Designing a minibinder against a bacterial cytoplasmic protein

An isoleucine stands out at this site on a bacterial cytoplasmic protein, lying on an exposed strand amid acidic and polar neighbours, beside a helix. All structures and binding effects here are computed and would need experiments to confirm them.

Target: MVIGLCRLELLLHGNYSLKGKRQVVKSVVERARQRFNISIAEVEDQDLWQKAVLGICTVSNDRQRVNSILDQVLNFIENTNLAEVTDSQIEIMNV

Starting 94-residue binder: SEQMERLVRRYAGMVEKGKLAVARWVEGDPEAAEELLNRYRSAVNFFRNKAQNVDPELKEAFRENARRILAFFEELARAAEAGDPEGARRVVLQ

Structure prediction before any mutation:
């Protein structure tokens, strides 16, 4: 059994409130969750206006499949143009 | 261009976080070596993935930065696999 984990850092250009950040983060999370078989949530920096940290995980029987899903999620989030991805860290684990 | 600015910011951030992980490793953080392995994997995925969306005018610069940054993280990953924080520090200081 293979687990893929991804930590994303997002920069929200021009956001000046927590309410505005939560709206952007909610939109990104909901759109990604609808499109892909993943778990995704904001996991750090909830109190920052212009930075968000998302945790993403997925499970499969194949390391290449897990890597492909996470790559597709990253492309999808980038292409929303709702926030800039400034860092990503991917870990793939056999369990 | 906006894409170029985002890429430059991303490249600088990747290198900075790699350097900070090496510094933590030299200072005795046992998790930093594993972070360096994960960051190499993440850099590979980033450049493979981003290659699909790079504007034609930026492709040459993108490939050059990919080569440079992947070589940097590859050397750090080799040091991490060898348990050699001083080797990783030398890579950062070059």
């Amino acid at each position: 059994m293979v687990i893929g984990l991804c930590r994303l850092e997002l920069l929200l250009h021009g956001n000046y409130s927590l309410k505005g950040k939560r709206q952007v983060v909610k939109s990104v999370v909901e759109r990604a969750r609808q499109r892909f078989n993943i778990s995704i949530a904001e996991v750090e920096d909830q109190d920052l206006w212009q930075k968000a940290v998302l945790g993403i995980c997925t499970v499969s029987n194949d390391r290449q499949r897990v890597n492909s899903i996470l790559d597709q999620v990253l492309n999808f989030i980038e292409n929303t143009n709702l926030a800039e991805v400034t860092d990503s860290q991917i870990e793939i684990m056999n369990v | 261009s906006e894409q170029m600015e985002r890429l430059v910011r991303r490249y600088a951030g990747m290198v900075e976080k790699g350097k900070l992980a090496v510094a933590r490793w030299v200072e005795g953080d046992p998790e930093a070596a594993e972070e360096l392995l994960n960051r190499y994997r993440s850099a590979v995925n980033f450049f493979r993935n981003k290659a699909q969306n790079v504007d034609p005018e930026l492709k040459e610069a993108f490939r050059e930065n990919a080569r440079r940054i992947l070589a940097f993280f590859e050397e750090l990953a080799r040091a991490a696999e060898a348990g050699d924080p001083e080797g990783a520090r030398r890579v950062v200081l070059q």

That isoleucine is target I90. Each step alters the incumbent, the best binder so far, and substitutions carry forward only when a variant takes its place.

Step 1. Problem: Does N38E/K50Y leave predicted binding unchanged? Solution: No, it drops sharply, and no reliable pose emerges. On binder helix 2, N38 rests against target Q89 and E91, while K50 pairs with target E78. Glutamate may repel E91, and tyrosine cannot form the salt bridge.

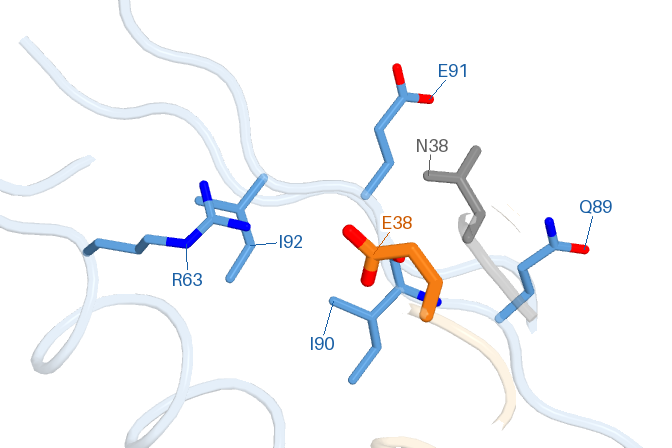
N38E near target Q89 and E91, with the old side chain gray, the new one orange and target residues blue. Here and below, any dashes link polar atoms that lie close in one sampled model; the text follows the consensus of the predictions, so the two can differ.

Step 2. Problem: What is the predicted binding consequence of R9I/N45W? Solution: Negligible. Tryptophan on helix 2 keeps the hydrogen bond to target N67 and adds nonpolar contact with L70 and L74. Isoleucine on helix 1 gives up a salt bridge to target E84, so gain and loss may cancel.

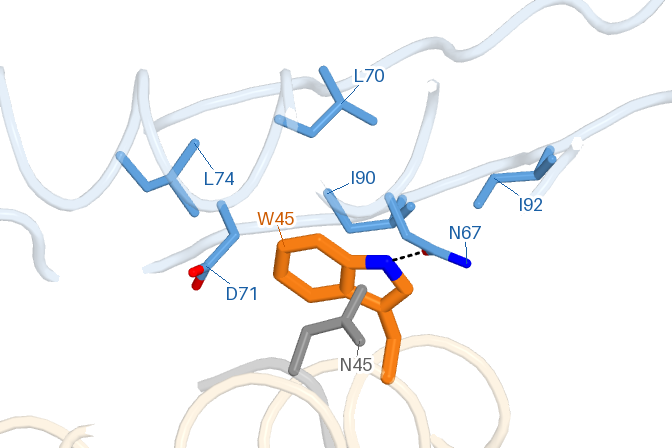
N45W with target N67, L70, L74 and I90.

Step 3. Problem: How would modelled binding shift with R10G/K17Q? Solution: It would likely weaken greatly, with no dependable pose. On helix 1, R10 pairs with target E78 and hydrogen-bonds to S88 and the V85 backbone, while K17 pairs with target E9. Glycine lacks a side chain and glutamine a charge, probably undoing these links.

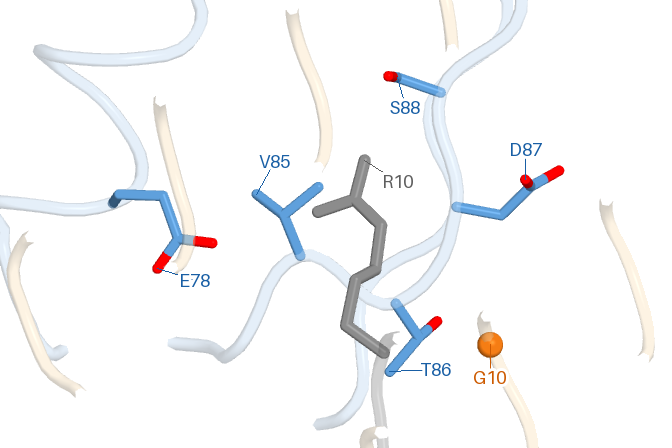
R10G with target E78, V85 and S88.

Step 4. Problem: Does R10Q/R48H raise, lower or preserve predicted binding? Solution: It lowers it greatly, leaving the pose uncertain. Binder R10 and helix 2's R48 form salt bridges with target E78 and D71, respectively. Shorter, largely neutral replacements probably sustain neither.

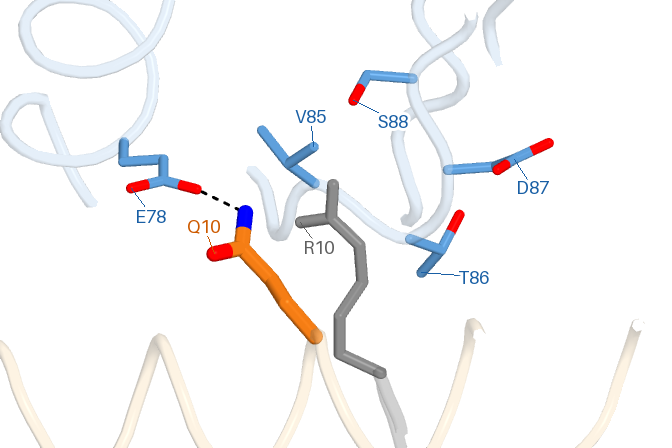
R10Q with target E78, V85 and S88.

Step 5. Problem: How is S42P/N45R expected to fare against the incumbent? Solution: Far worse, with no convincing placement. On helix 2, S42 hydrogen-bonds to the backbone of target I90, and N45 to target N67. Proline lacks serine's hydroxyl and may distort the helix, though arginine could share the blame.

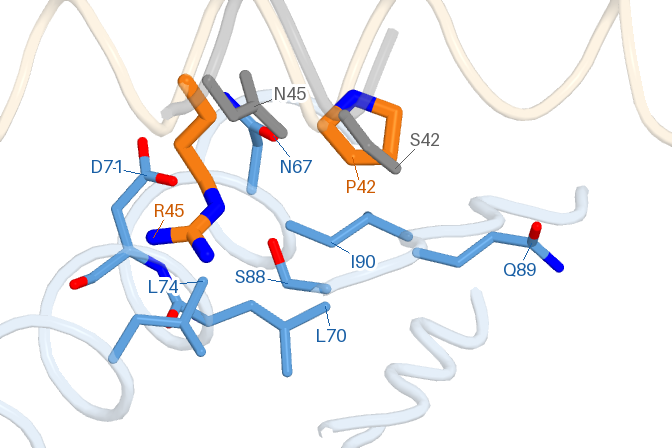
S42P/N45R overlaid on the earlier pose, with target N67, Q89 and I90.

Step 6. Problem: Does N38E/S42N leave computed binding unchanged? Solution: No, it falls steeply, and the pose is unresolved. Both binder positions lie against target Q89. Asparagine may crowd the strand where serine fits, while glutamate again brings negative charge toward target E91.

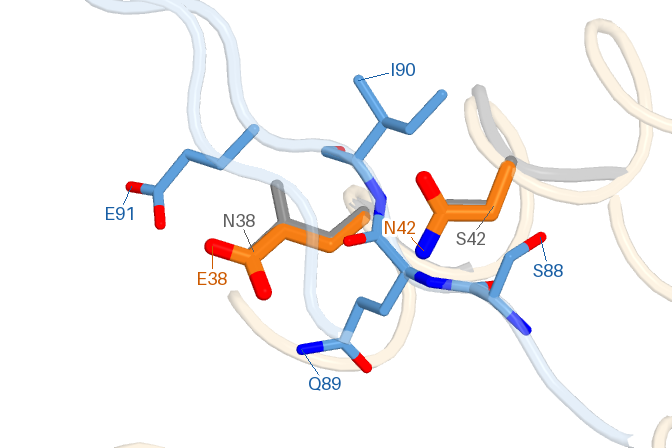
N38E/S42N overlaid on the earlier pose, with target Q89, I90 and E91.

Step 7. Problem: What is the predicted binding consequence of E31R/N49R? Solution: Improvement. On helix 2, N49 hydrogen-bonds to target N75 and the D71 backbone, whereas arginine forms salt bridges with both D71 and E78 and lies against L74. Binder position 31 makes no lasting contact, so R49 is the likelier cause. This variant becomes the incumbent.

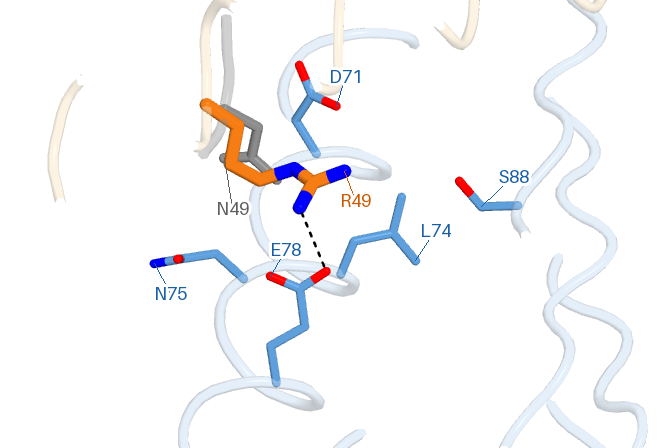
N49R with target D71, L74, N75 and E78.

Step 8. Problem: How would modelled binding shift with N38Y/R49Y? Solution: It would likely weaken greatly, with no trustworthy pose. Tyrosine cannot reproduce R49's salt bridges to target D71 and E78, and a ring at binder position 38 may fit poorly against target Q89 and E91.

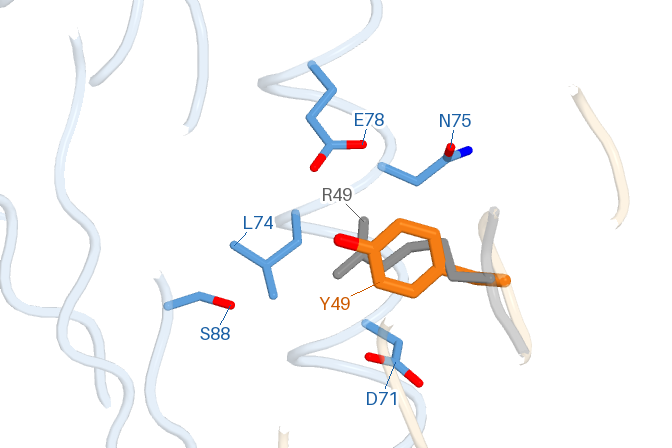
R49Y overlaid on the earlier pose, with target D71 and E78.

Step 9. Problem: Does R6L/N38Q raise, lower or preserve predicted binding? Solution: It lowers it greatly. Leucine on helix 1 still touches target E84 but loses R6's salt bridge. Glutamine trades N38's packing for a hydrogen bond to target E91, and binder R10 releases the target's V85 backbone. The new bond apparently cannot repay these losses.

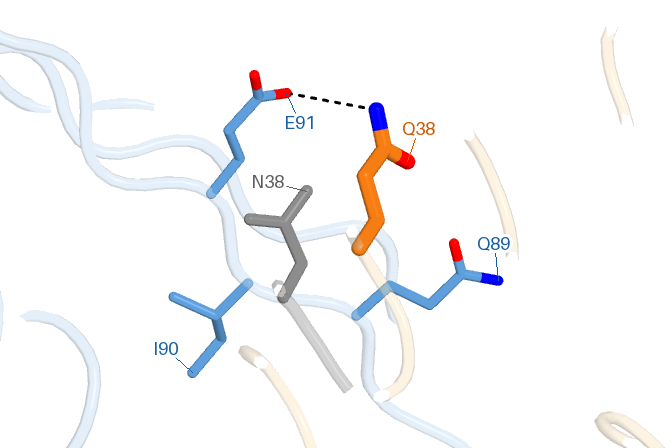
N38Q with target Q89, I90 and E91.

Step 10. Problem: How is R10Q/E34A expected to fare against the incumbent? Solution: Far worse. Glutamine keeps the bond to the target's V85 backbone but loses E78, T86 and S88. Alanine on helix 2 removes an acid near target E91, which should help, so losing arginine is the likelier cause.

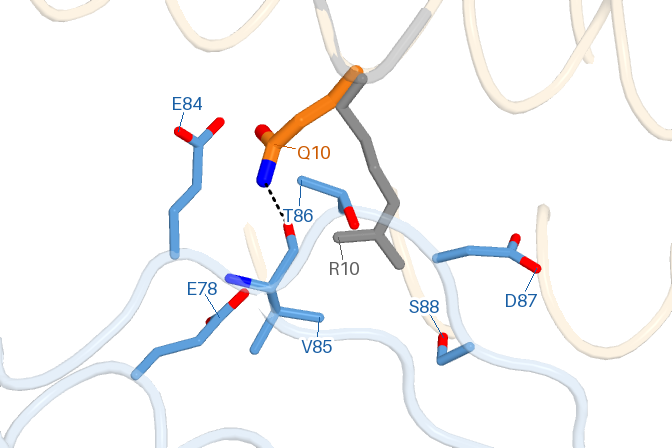
R10Q with target E78, V85, T86 and S88.

Step 11. Problem: Does K17H/R39V leave predicted binding unchanged? Solution: No, it drops sharply, without a credible pose. Binder K17 pairs with target E9, and R39 on helix 2 with target D87. Mostly neutral histidine and nonpolar valine probably leave both acids unpartnered.

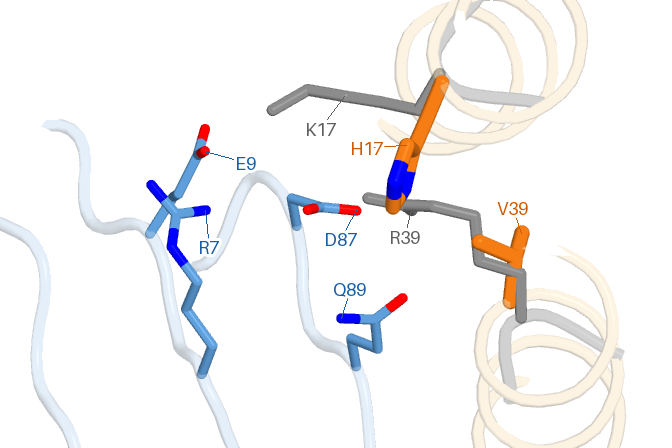
K17H/R39V overlaid on the earlier pose, with target E9 and D87.

Step 12. Problem: What is the predicted binding consequence of R49N/V54I? Solution: Decline. The restored asparagine merely touches target D71, forfeiting both salt bridges. Binder position 54, in a loop, has no lasting contact either way, which supports the inference that R49 matters.

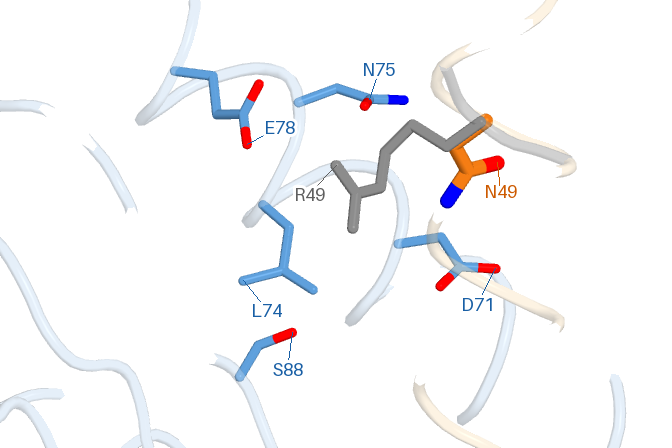
R49N with target D71, N75 and E78.

Step 13. Problem: How would modelled binding shift with R39T/R41Y? Solution: It would likely weaken greatly, with no settled pose. On helix 2, R41 touches target I92 near positively charged R63, so tyrosine might relieve repulsion. Threonine, however, cannot keep R39's salt bridge to target D87, plausibly the greater cost.

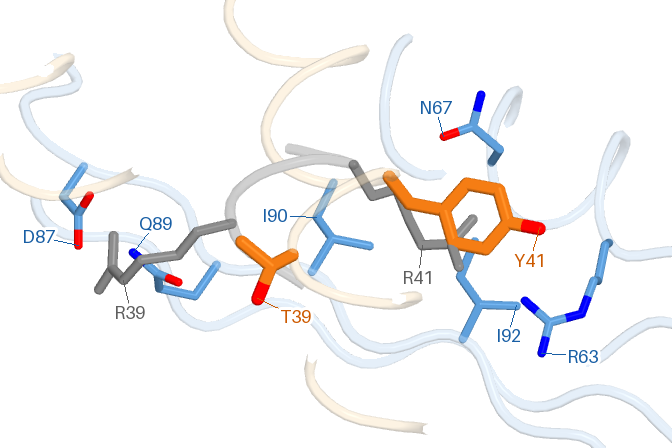
R39T/R41Y with target R63, D87 and I92.

Step 14. Problem: Does N45R/R49E raise, lower or preserve predicted binding? Solution: It lowers it greatly. Arginine retains the hydrogen bond to target N67. Glutamate bonds to target N75 but replaces two salt bridges with a like charge beside D71, a probable penalty.

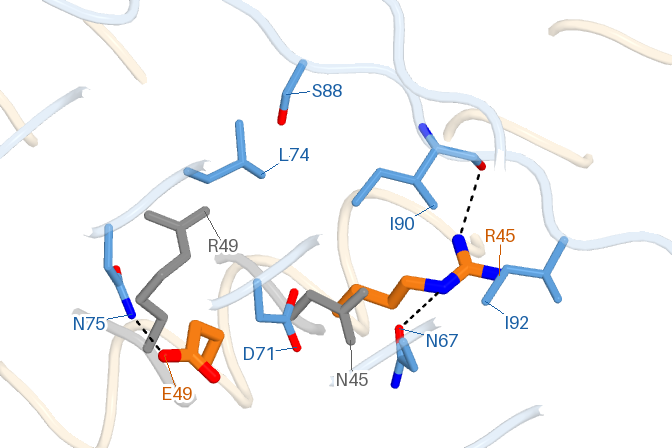
N45R/R49E with target N67, D71 and N75.

Step 15. Problem: How is Q52N/N53Q expected to fare against the incumbent? Solution: Better. In the binder loop after helix 2, N53 only grazes target N75, while glutamine hydrogen-bonds to it. That extra reach may explain the gain, since position 52 has no lasting contact. Both substitutions carry forward.

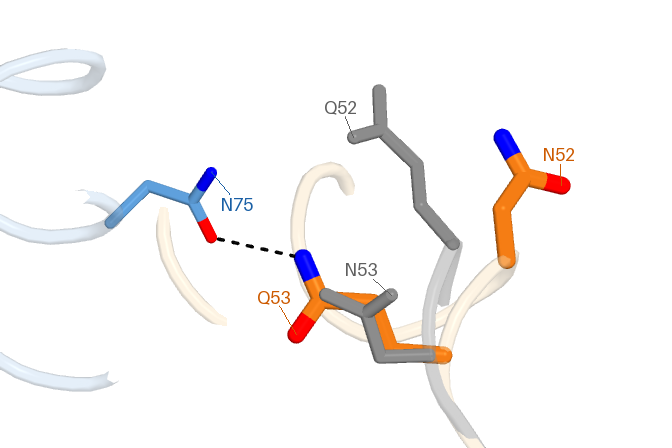
Q52N/N53Q with target N75.

Step 16. Problem: Does R49K/K50Y leave computed binding unchanged? Solution: No, it falls steeply. Lysine hydrogen-bonds to target N75 and tyrosine to target E78, but the salt bridges from both binder positions vanish. Positive charge alone may not suffice at 49, where arginine's broad tip can span two acids.

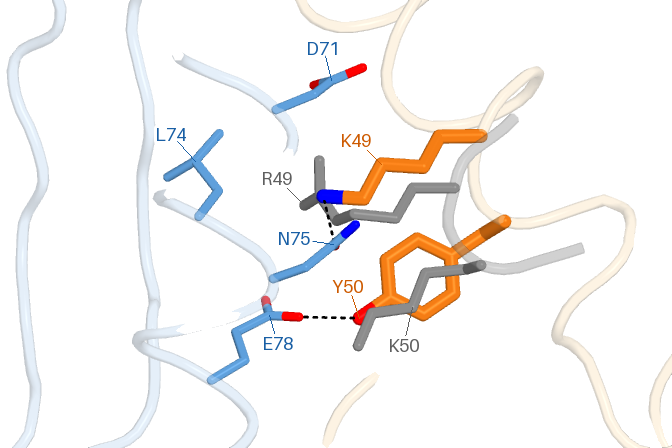
R49K/K50Y with target D71, N75 and E78.

Step 17. Problem: What is the predicted binding consequence of E35N/R41F? Solution: Improvement. On helix 2, asparagine turns a glancing contact with target Q89 into a hydrogen bond. Phenylalanine removes the like charge near target R63 and covers I90 as well as I92. Either may help, even as binder R10 loses its links to target E78 and V85. Both substitutions are kept.

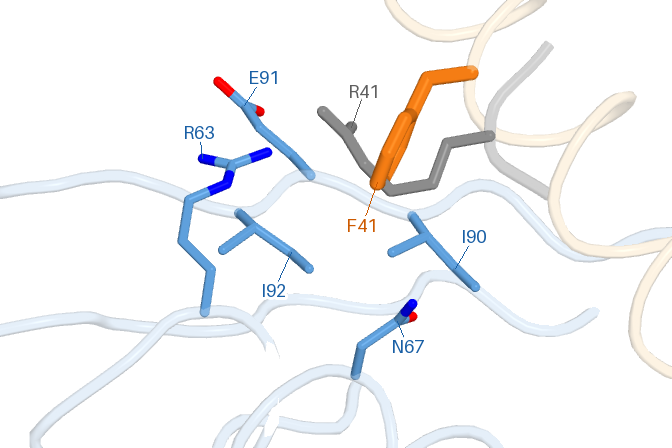
R41F with target R63, I90 and I92.

The best design overall carries E31R/E35N/R41F/N49R/Q52N/N53Q and is predicted to bind far better than the start, with a confidently modelled interface.

Final binder: SEQMERLVRRYAGMVEKGKLAVARWVEGDPRAAENLLNRYFSAVNFFRRKANQVDPELKEAFRENARRILAFFEELARAAEAGDPEGARRVVLQ

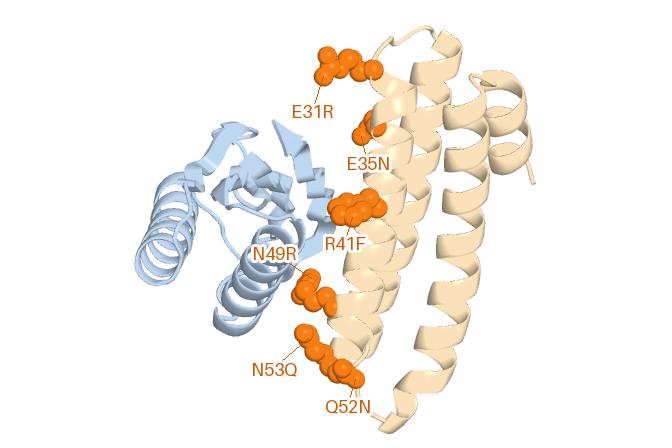
The final complex, with the target pale blue, the binder pale orange and side chains that differ from the start as orange spheres.

What does this target want from a binder? Substitutions come in pairs, so individual preferences are inferences. The predictions favor positive side chains facing the target's acids: binder R48, R49 and K50 at D71 and E78, R39 at D87, and K17 at E9. They also favor binder R10 along target T86 to S88, and R6 beside target E84.

Along the target strand, the favored binder residues are F41 over I90 and I92, small S42 at the I90 backbone, and neutral, polar N35 and N38 near Q89 and E91. Binder Q53 reaches target N75, and position 45 bonds to target N67, with asparagine or apparently tryptophan. The predictions argue against replacing binder R10, R39 or R49, putting acids at 38 or 49, enlarging 38, or placing proline or a larger side chain at 42.